Target, the mRNA interferase HicA from Sphingobacteriaceae (possibly one domain of it): MRSFTPKEIIAVLLANGFVLTRSKGSHQIFANAEKGLKTVVPMHHKDLKKGTLHSILKQADIDPDTL

Starting binder, a 126-residue nanobody: EVQLLESGGGLVQAGDSLRLSCAASGRTFSRLVMGWFRQAPGKEREFVAAISRSGGSTYYADSVKGRFTISRDNAKNTVYLQMNSLKPEDTAIYYCAAAYAATPSGVRIAEAYLYWGQGTQVTVSS

The two are predicted to dock like this:
Amino acid sequence: MRSFTPKEIIAVLLANGFVLTRSKGSHQIFANAEKGLKTVVPMHHKDLKKGTLHSILKQADIDPDTL
Amino acid sequence: EVQLLESGGGLVQAGDSLRLSCAASGRTFSRLVMGWFRQAPGKEREFVAAISRSGGSTYYADSVKGRFTISRDNAKNTVYLQMNSLKPEDTAIYYCAAAYAATPSGVRIAEAYLYWGQGTQVTVSS
């Protein structure tokens, strides 16, 4: 799995039925109401750290191997 | 990394047909949802068509339904847009785009697409 910026992982979330529901400071909260899932994306211009990226994908129920 | 290259654009008359092709780099093409978007001068970019990874599902904007057909050939890493009964309002730059797995609503959202081609111009004269 390559590195992703916050903007790039948001594209993946949007493609999978997630929508922005709330901003809290420098964090954006995305939800998929159909699946009952939420995930939180820290907003900056740099690549997400690997641990953060995996946490976002796990909370969104997105298989990292599909990326 | 995926690179996309559109071809097949040109100048045609109303009522003509034209086929666009989009060649994708890499062996991961079969994992990608493919879409076509277009942008006319002074207008926002709009969704035209999309096709699921397997080719089993296709999606169209209302303005092109019945006239345009999207298809894909995973062996050739290529997506096509067959455009029949072209109208002057179809004049635009057509962009090929790719996303990872997407829902039916997700395929219509330009911001859901990670990879974009440079575009090919289609001009339909009256």

The modelled site lay along a target helix bearing Glu8, Ala11, Leu14, Ala15 and Asn16, and extended to the target's loop residues Arg2, Phe4 and Leu67. The nanobody met it with CDR3, its third complementarity-determining loop. Residues are numbered sequentially along each chain, not by an antibody scheme.

Nothing was measured experimentally; all structures and binding effects are computational predictions. Each design made one change to the incumbent, the best binder so far, and was compared with it.

## Design 1: Ala112Tyr

The change Ala112Tyr in CDR3 made the nanobody far less likely to bind, by the model. The alanine had rested against the target's Leu14 and Ala15, whereas the tyrosine design could not be placed reliably. A methyl group so near the helix probably left no room for a ring.

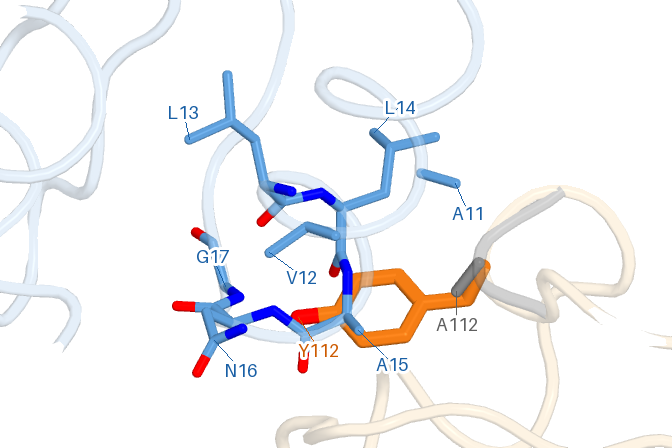
Ala112Tyr overlaid on the earlier pose near target Leu14 and Ala15, with the old side chain gray, the new one orange and target residues blue. These views use one predicted model apiece and draw its polar contacts as dashes; the text counts only contacts that most of the models share.

## Design 2: Ala110Glu

With Ala110Glu, also in CDR3, predicted binding was greatly reduced. Ala110 had made no consistent contact with the target, yet the binding pose became uncertain. The contacts did not explain this, although a new negative charge beside the binder's own Glu111 may have unsettled the loop.

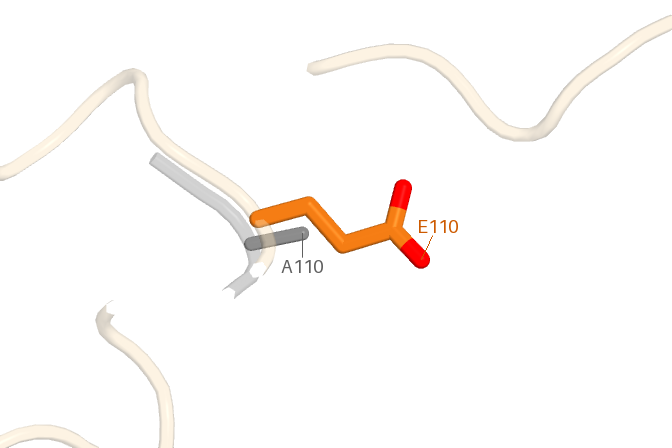
Ala110Glu, with no target residue near enough to be drawn.

## Design 3: Tyr100Trp

The CDR3 change Tyr100Trp was predicted to bind much worse. The tyrosine had packed against the target's hydrophobic Phe4 and Leu67, and with tryptophan no dependable pose emerged. Both residues are aromatic, so the larger indole may simply have been the wrong shape.

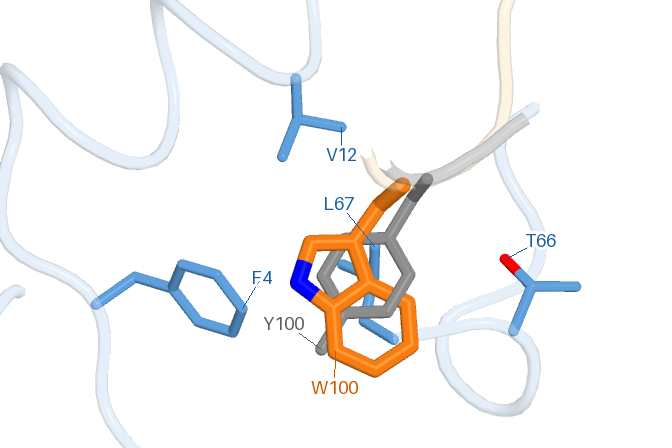
Tyr100Trp beside target Phe4, Val12, Thr66 and Leu67.

## Design 4: Glu111Gln

Glu111Gln, in CDR3, improved predicted binding and became the incumbent. Both side chains only grazed the target's Ala11 and Leu14, so no new contact accounted for the gain. A neutral amide of similar size may have been easier to hold beside these nonpolar residues than a charged carboxylate.

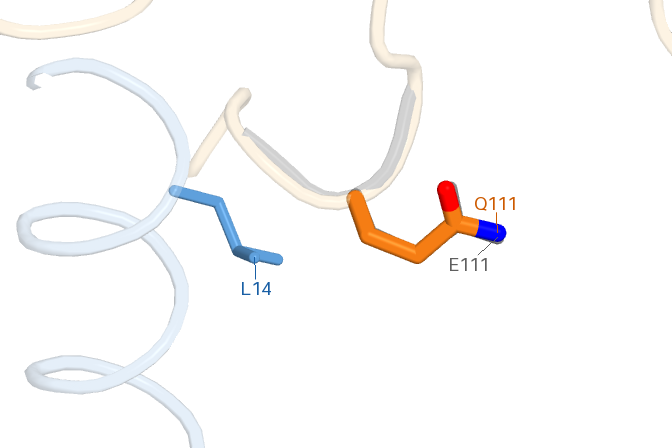
Glu111Gln beside target Leu14.

## Design 5: Ala101Gly

Ala101Gly, in CDR3, left predicted binding essentially unchanged and was not kept. The backbone hydrogen bond from position 101 to the target's Asn16 gave way to faint contact with Ala15 and Asn16.

The neighbours rearranged too. The binder's Tyr100 gained a backbone hydrogen bond to Asn16 and packing on Thr66, but left Phe4. Its Ala102 traded packing on Ala15 for a hydrogen bond between their backbones. Gains and losses apparently cancelled.

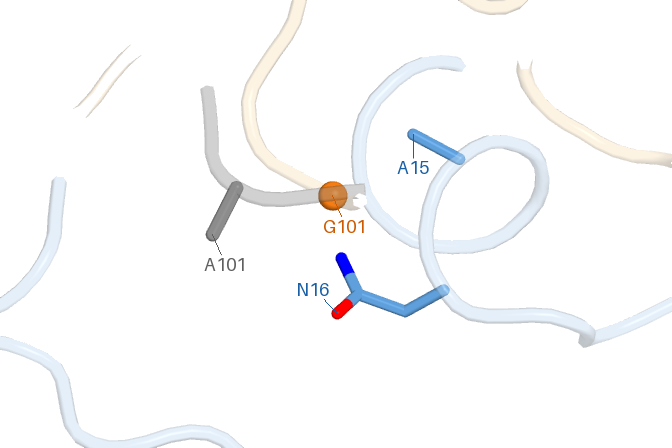
Ala101Gly beside target Ala15 and Asn16.

## Design 6: Ala102Tyr

Ala102Tyr was far inferior by the score. This CDR3 alanine had sat against the target's Ala15, and the tyrosine left the model unsure of the pose. Contact between two alanines implies a close approach, which a bulky side chain would probably obstruct.

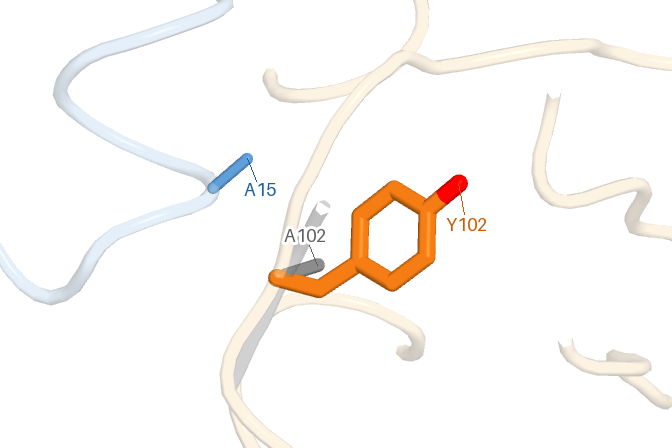
Ala102Tyr beside target Ala15.

## Design 7: Gln111Tyr

After Gln111Tyr, the nanobody was predicted to bind far worse. The glutamine's light touch on the target's Ala11 and Leu14 was replaced by no reliable arrangement at all. Sparse contact evidently did not mean spare room for a rigid ring.

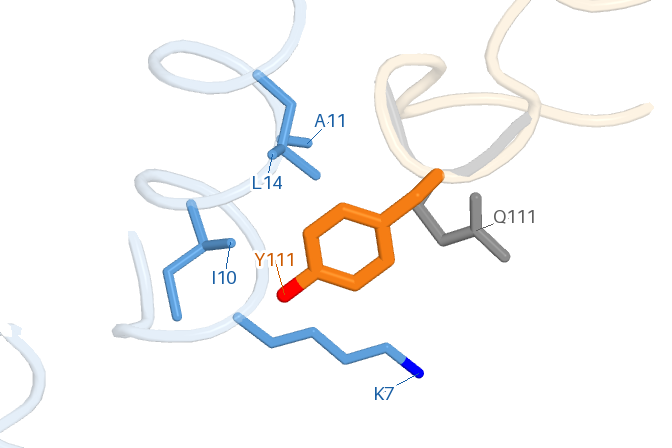
Gln111Tyr overlaid on the earlier pose near target Lys7, Ile10, Ala11 and Leu14.

## Design 8: Tyr100Gln

Tyr100Gln sharply reduced predicted binding. The ring that had lain on the target's Phe4 and Leu67 was gone, and the complex had no well-defined pose. A flexible polar side chain was presumably a poor cover for that hydrophobic patch.

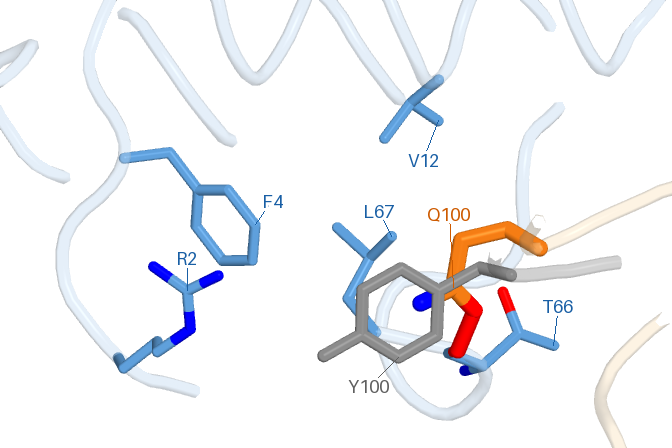
Tyr100Gln among target Arg2, Phe4, Val12, Thr66 and Leu67.

## Design 9: Leu114Val

The CDR3 change Leu114Val was superior by the score and joined Gln111 in the incumbent. Leucine had packed against the target's Glu8 and Ala11, while valine kept only Glu8. Lost contact did not itself explain a gain, but the shorter, beta-branched side chain may have let the loop settle more comfortably against the helix.

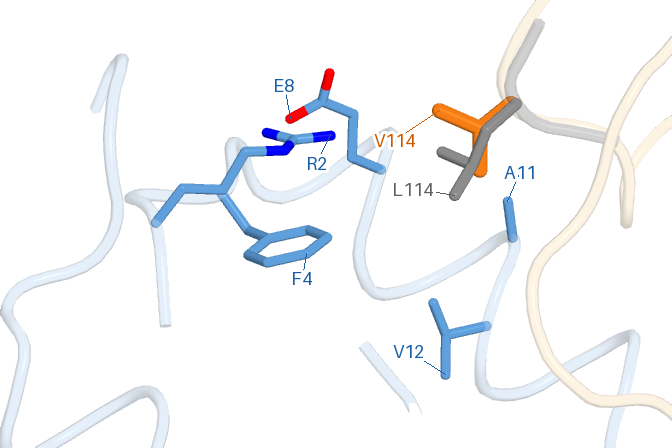
Leu114Val among target Arg2, Phe4, Glu8, Ala11 and Val12.

## Design 10: Tyr113Ile

By the model, Tyr113Ile in CDR3 was much less likely to bind. The tyrosine had only brushed the target's Ala11, but the isoleucine design found no convincing pose. So slight a contact could hardly explain the loss, which suggested that the tyrosine helped support the loop itself.

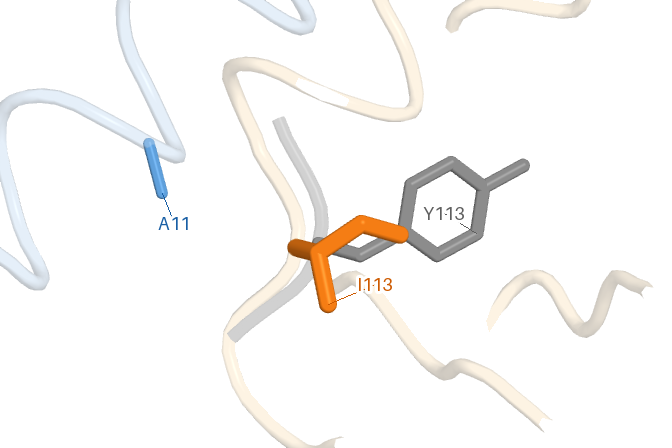
Tyr113Ile overlaid on the earlier pose near target Ala11.

## Design 11: Ala101Asn

Predicted binding fell steeply with Ala101Asn. The backbone hydrogen bond to the target's Asn16 survived, so the contacts left the result unexplained. Since glycine had been tolerated, the larger polar amide may have been hard to accommodate.

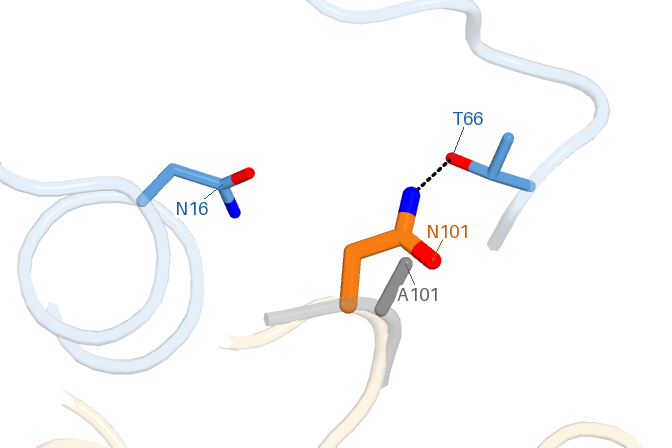
Ala101Asn beside target Asn16 and Thr66.

## Design 12: Tyr100Arg

The design carrying Tyr100Arg was predicted to bind much worse. In place of the tyrosine's packing on the target's Phe4 and Leu67, there was no trustworthy pose. A positive charge would be costly to bury on that patch. Together with the tryptophan and glutamine results, this suggested a need for both the shape and the hydrophobic face of the tyrosine ring.

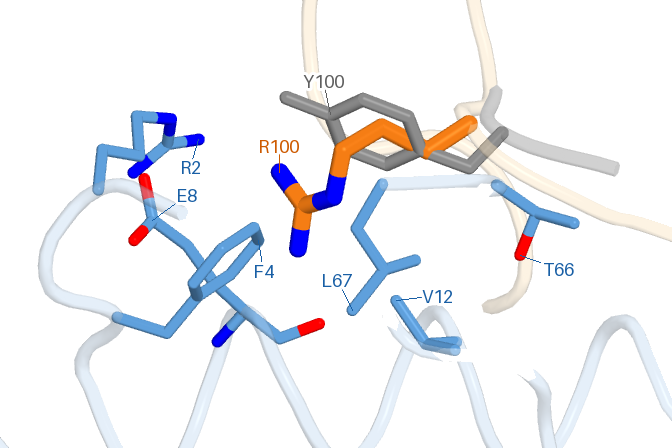
Tyr100Arg overlaid on the earlier pose near target Arg2, Phe4, Glu8, Val12, Thr66 and Leu67.

## Design 13: Tyr115Gln

Tyr115Gln, at the end of CDR3, proved far inferior by the score. The tyrosine had hydrogen-bonded to the target's Arg2, whereas glutamine held no lasting contact. The binder's Val114 also came off Glu8, and new packing of its Tyr100 on Val12 did not compensate. Glutamine can form hydrogen bonds, but probably lacked the reach and rigidity needed here.

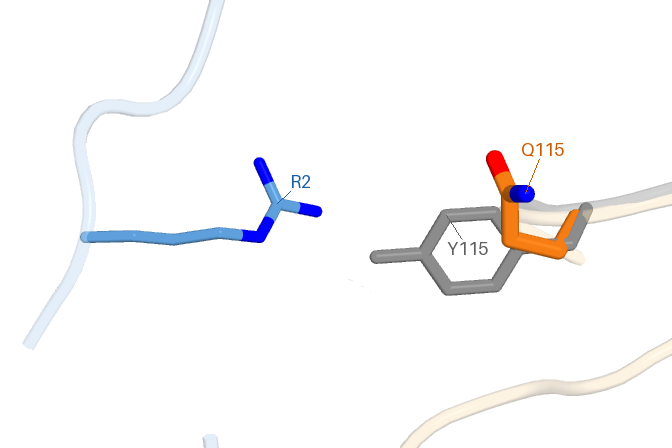
Tyr115Gln beside target Arg2.

## Design 14: Tyr113Phe

With Tyr113Phe, the model rated the nanobody far less likely to bind. Only a hydroxyl was removed, from a residue in marginal contact with the target's Ala11, yet the pose could no longer be assigned with confidence. As isoleucine had also fared badly, the hydroxyl may have helped hold the loop in shape, although the target contacts could not show this.

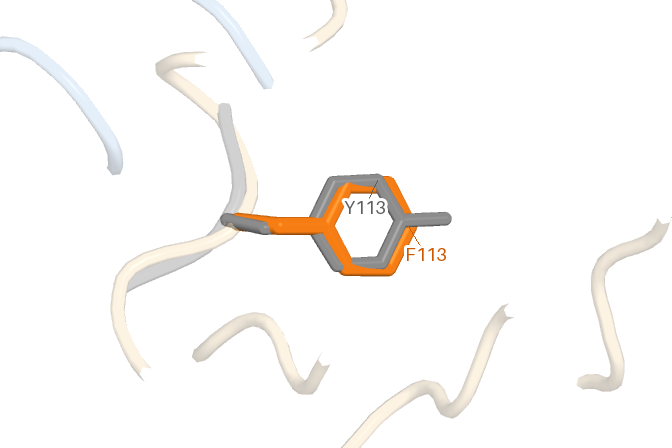
Tyr113Phe overlaid on the earlier pose, with no target residue close enough to be drawn.

## Design 15: Arg27Ala

Arg27Ala, in CDR1, was predicted to bind about as well as the incumbent, which stayed in place. Neither residue touched the target consistently, so the long charged side chain seemed to contribute little.

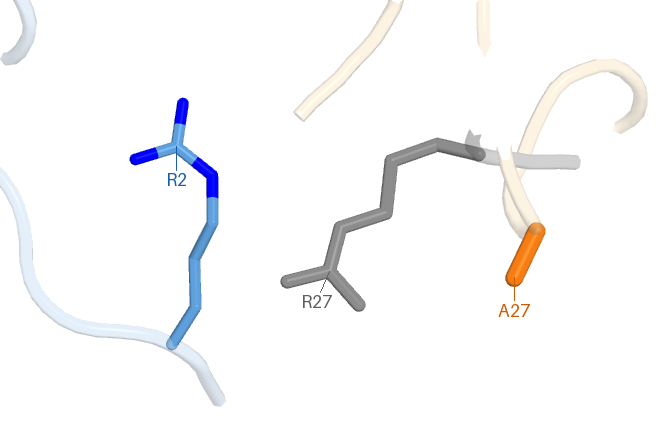
Arg27Ala with target Arg2.

## Design 16: Ala101Pro

Ala101Pro was predicted to bind better and was carried forward with Gln111 and Val114. The backbone hydrogen bond to the target's Asn16 disappeared, and the proline packed against Thr66 instead. Its compact nonpolar ring may have supplied useful contact while stiffening the loop, a combination that neither glycine nor asparagine offered.

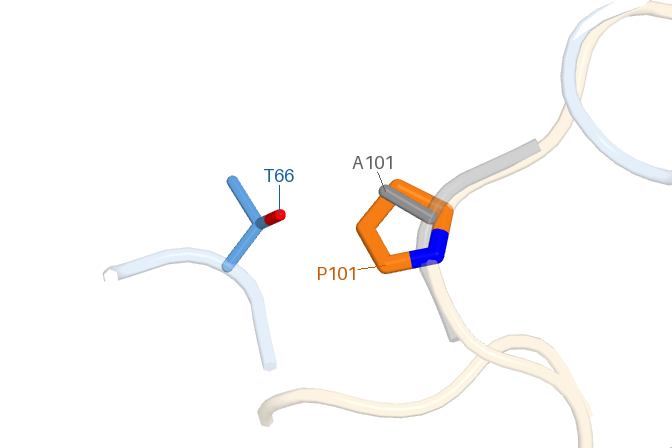
Ala101Pro beside target Thr66.

## Design 17: Tyr115Glu

Tyr115Glu reduced predicted binding. The hydrogen bond to the target's Arg2 was lost, and the glutamate, rather than pairing with that arginine, lay near the target's like-charged Glu8. The binder's Val114 again lost its packing on Glu8. Repulsion may have contributed, but neutral glutamine had also done poorly, so losing the tyrosine was the likelier common cause.

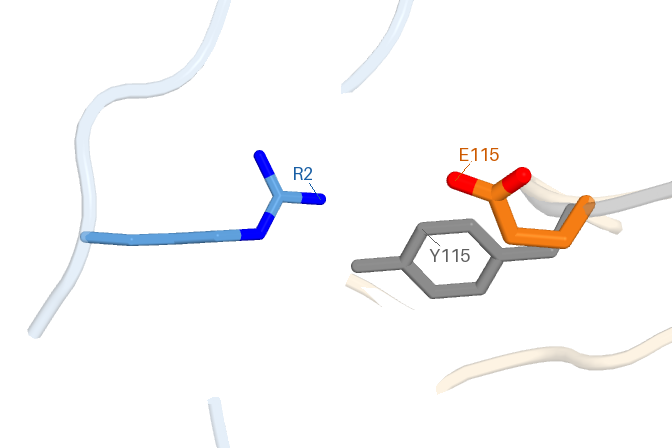
Tyr115Glu beside target Arg2.

## Design 18: Ala112Gln

Ala112Gln made binding much less likely, by the model. The alanine's fit against the target's Leu14 and Ala15 gave way to an uncertain pose. With both an aromatic and a flexible polar replacement faring badly, limited space was the simplest inference.

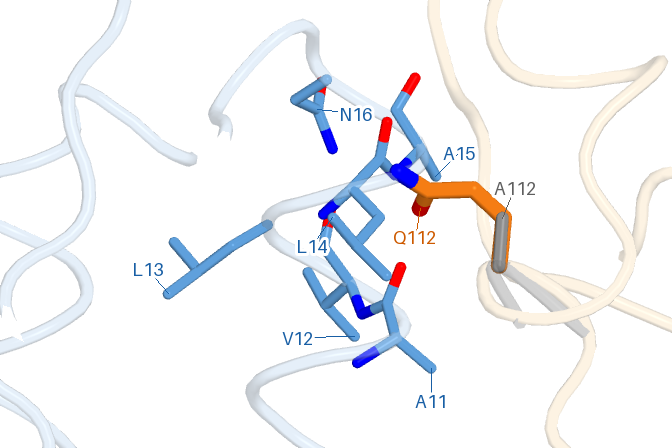
Ala112Gln overlaid on the earlier pose near target Ala11, Leu14, Ala15 and Asn16.

## The final design and what the target favors

The best binder overall was design 16, carrying Ala101Pro, Glu111Gln and Leu114Val: EVQLLESGGGLVQAGDSLRLSCAASGRTFSRLVMGWFRQAPGKEREFVAAISRSGGSTYYADSVKGRFTISRDNAKNTVYLQMNSLKPEDTAIYYCAAAYPATPSGVRIAQAYVYWGQGTQVTVSS

It was predicted to bind far better than the starting nanobody, with a confidently modelled interface. Its Arg31, in CDR1, now hydrogen-bonded to the backbone of the target's Asp65 and Leu67, and its Tyr100 also packed on Val12. Neither gain could be assigned to a single change.

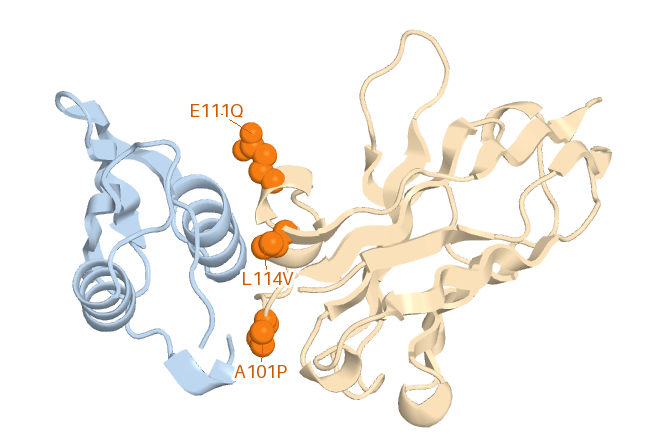
The whole final complex, with the target pale blue, the binder pale orange and the side chains that differ from the start as orange spheres.

The predictions favored a CDR3 lying close against the target helix, with a tyrosine on either flank: Tyr100 on the hydrophobic patch of Phe4, Val12 and Leu67, and Tyr115 hydrogen-bonded to Arg2. Between them, they favored compact side chains, with binder Pro101 on Thr66, Ala102 on Ala15, Ala112 on Leu14 and Ala15, and Val114 on Glu8. The binder's Thr103, never varied, hydrogen-bonded to the backbone of Ala15 and packed on Asn16.

At binder position 111 the model preferred neutral glutamine to glutamate or tyrosine, and at 113 it preferred tyrosine despite its scant target contact. The changes to avoid, by these predictions, were larger side chains at 102 and 112, asparagine at 101, glutamate at 110, and replacement of the tyrosines at 100, 113 and 115.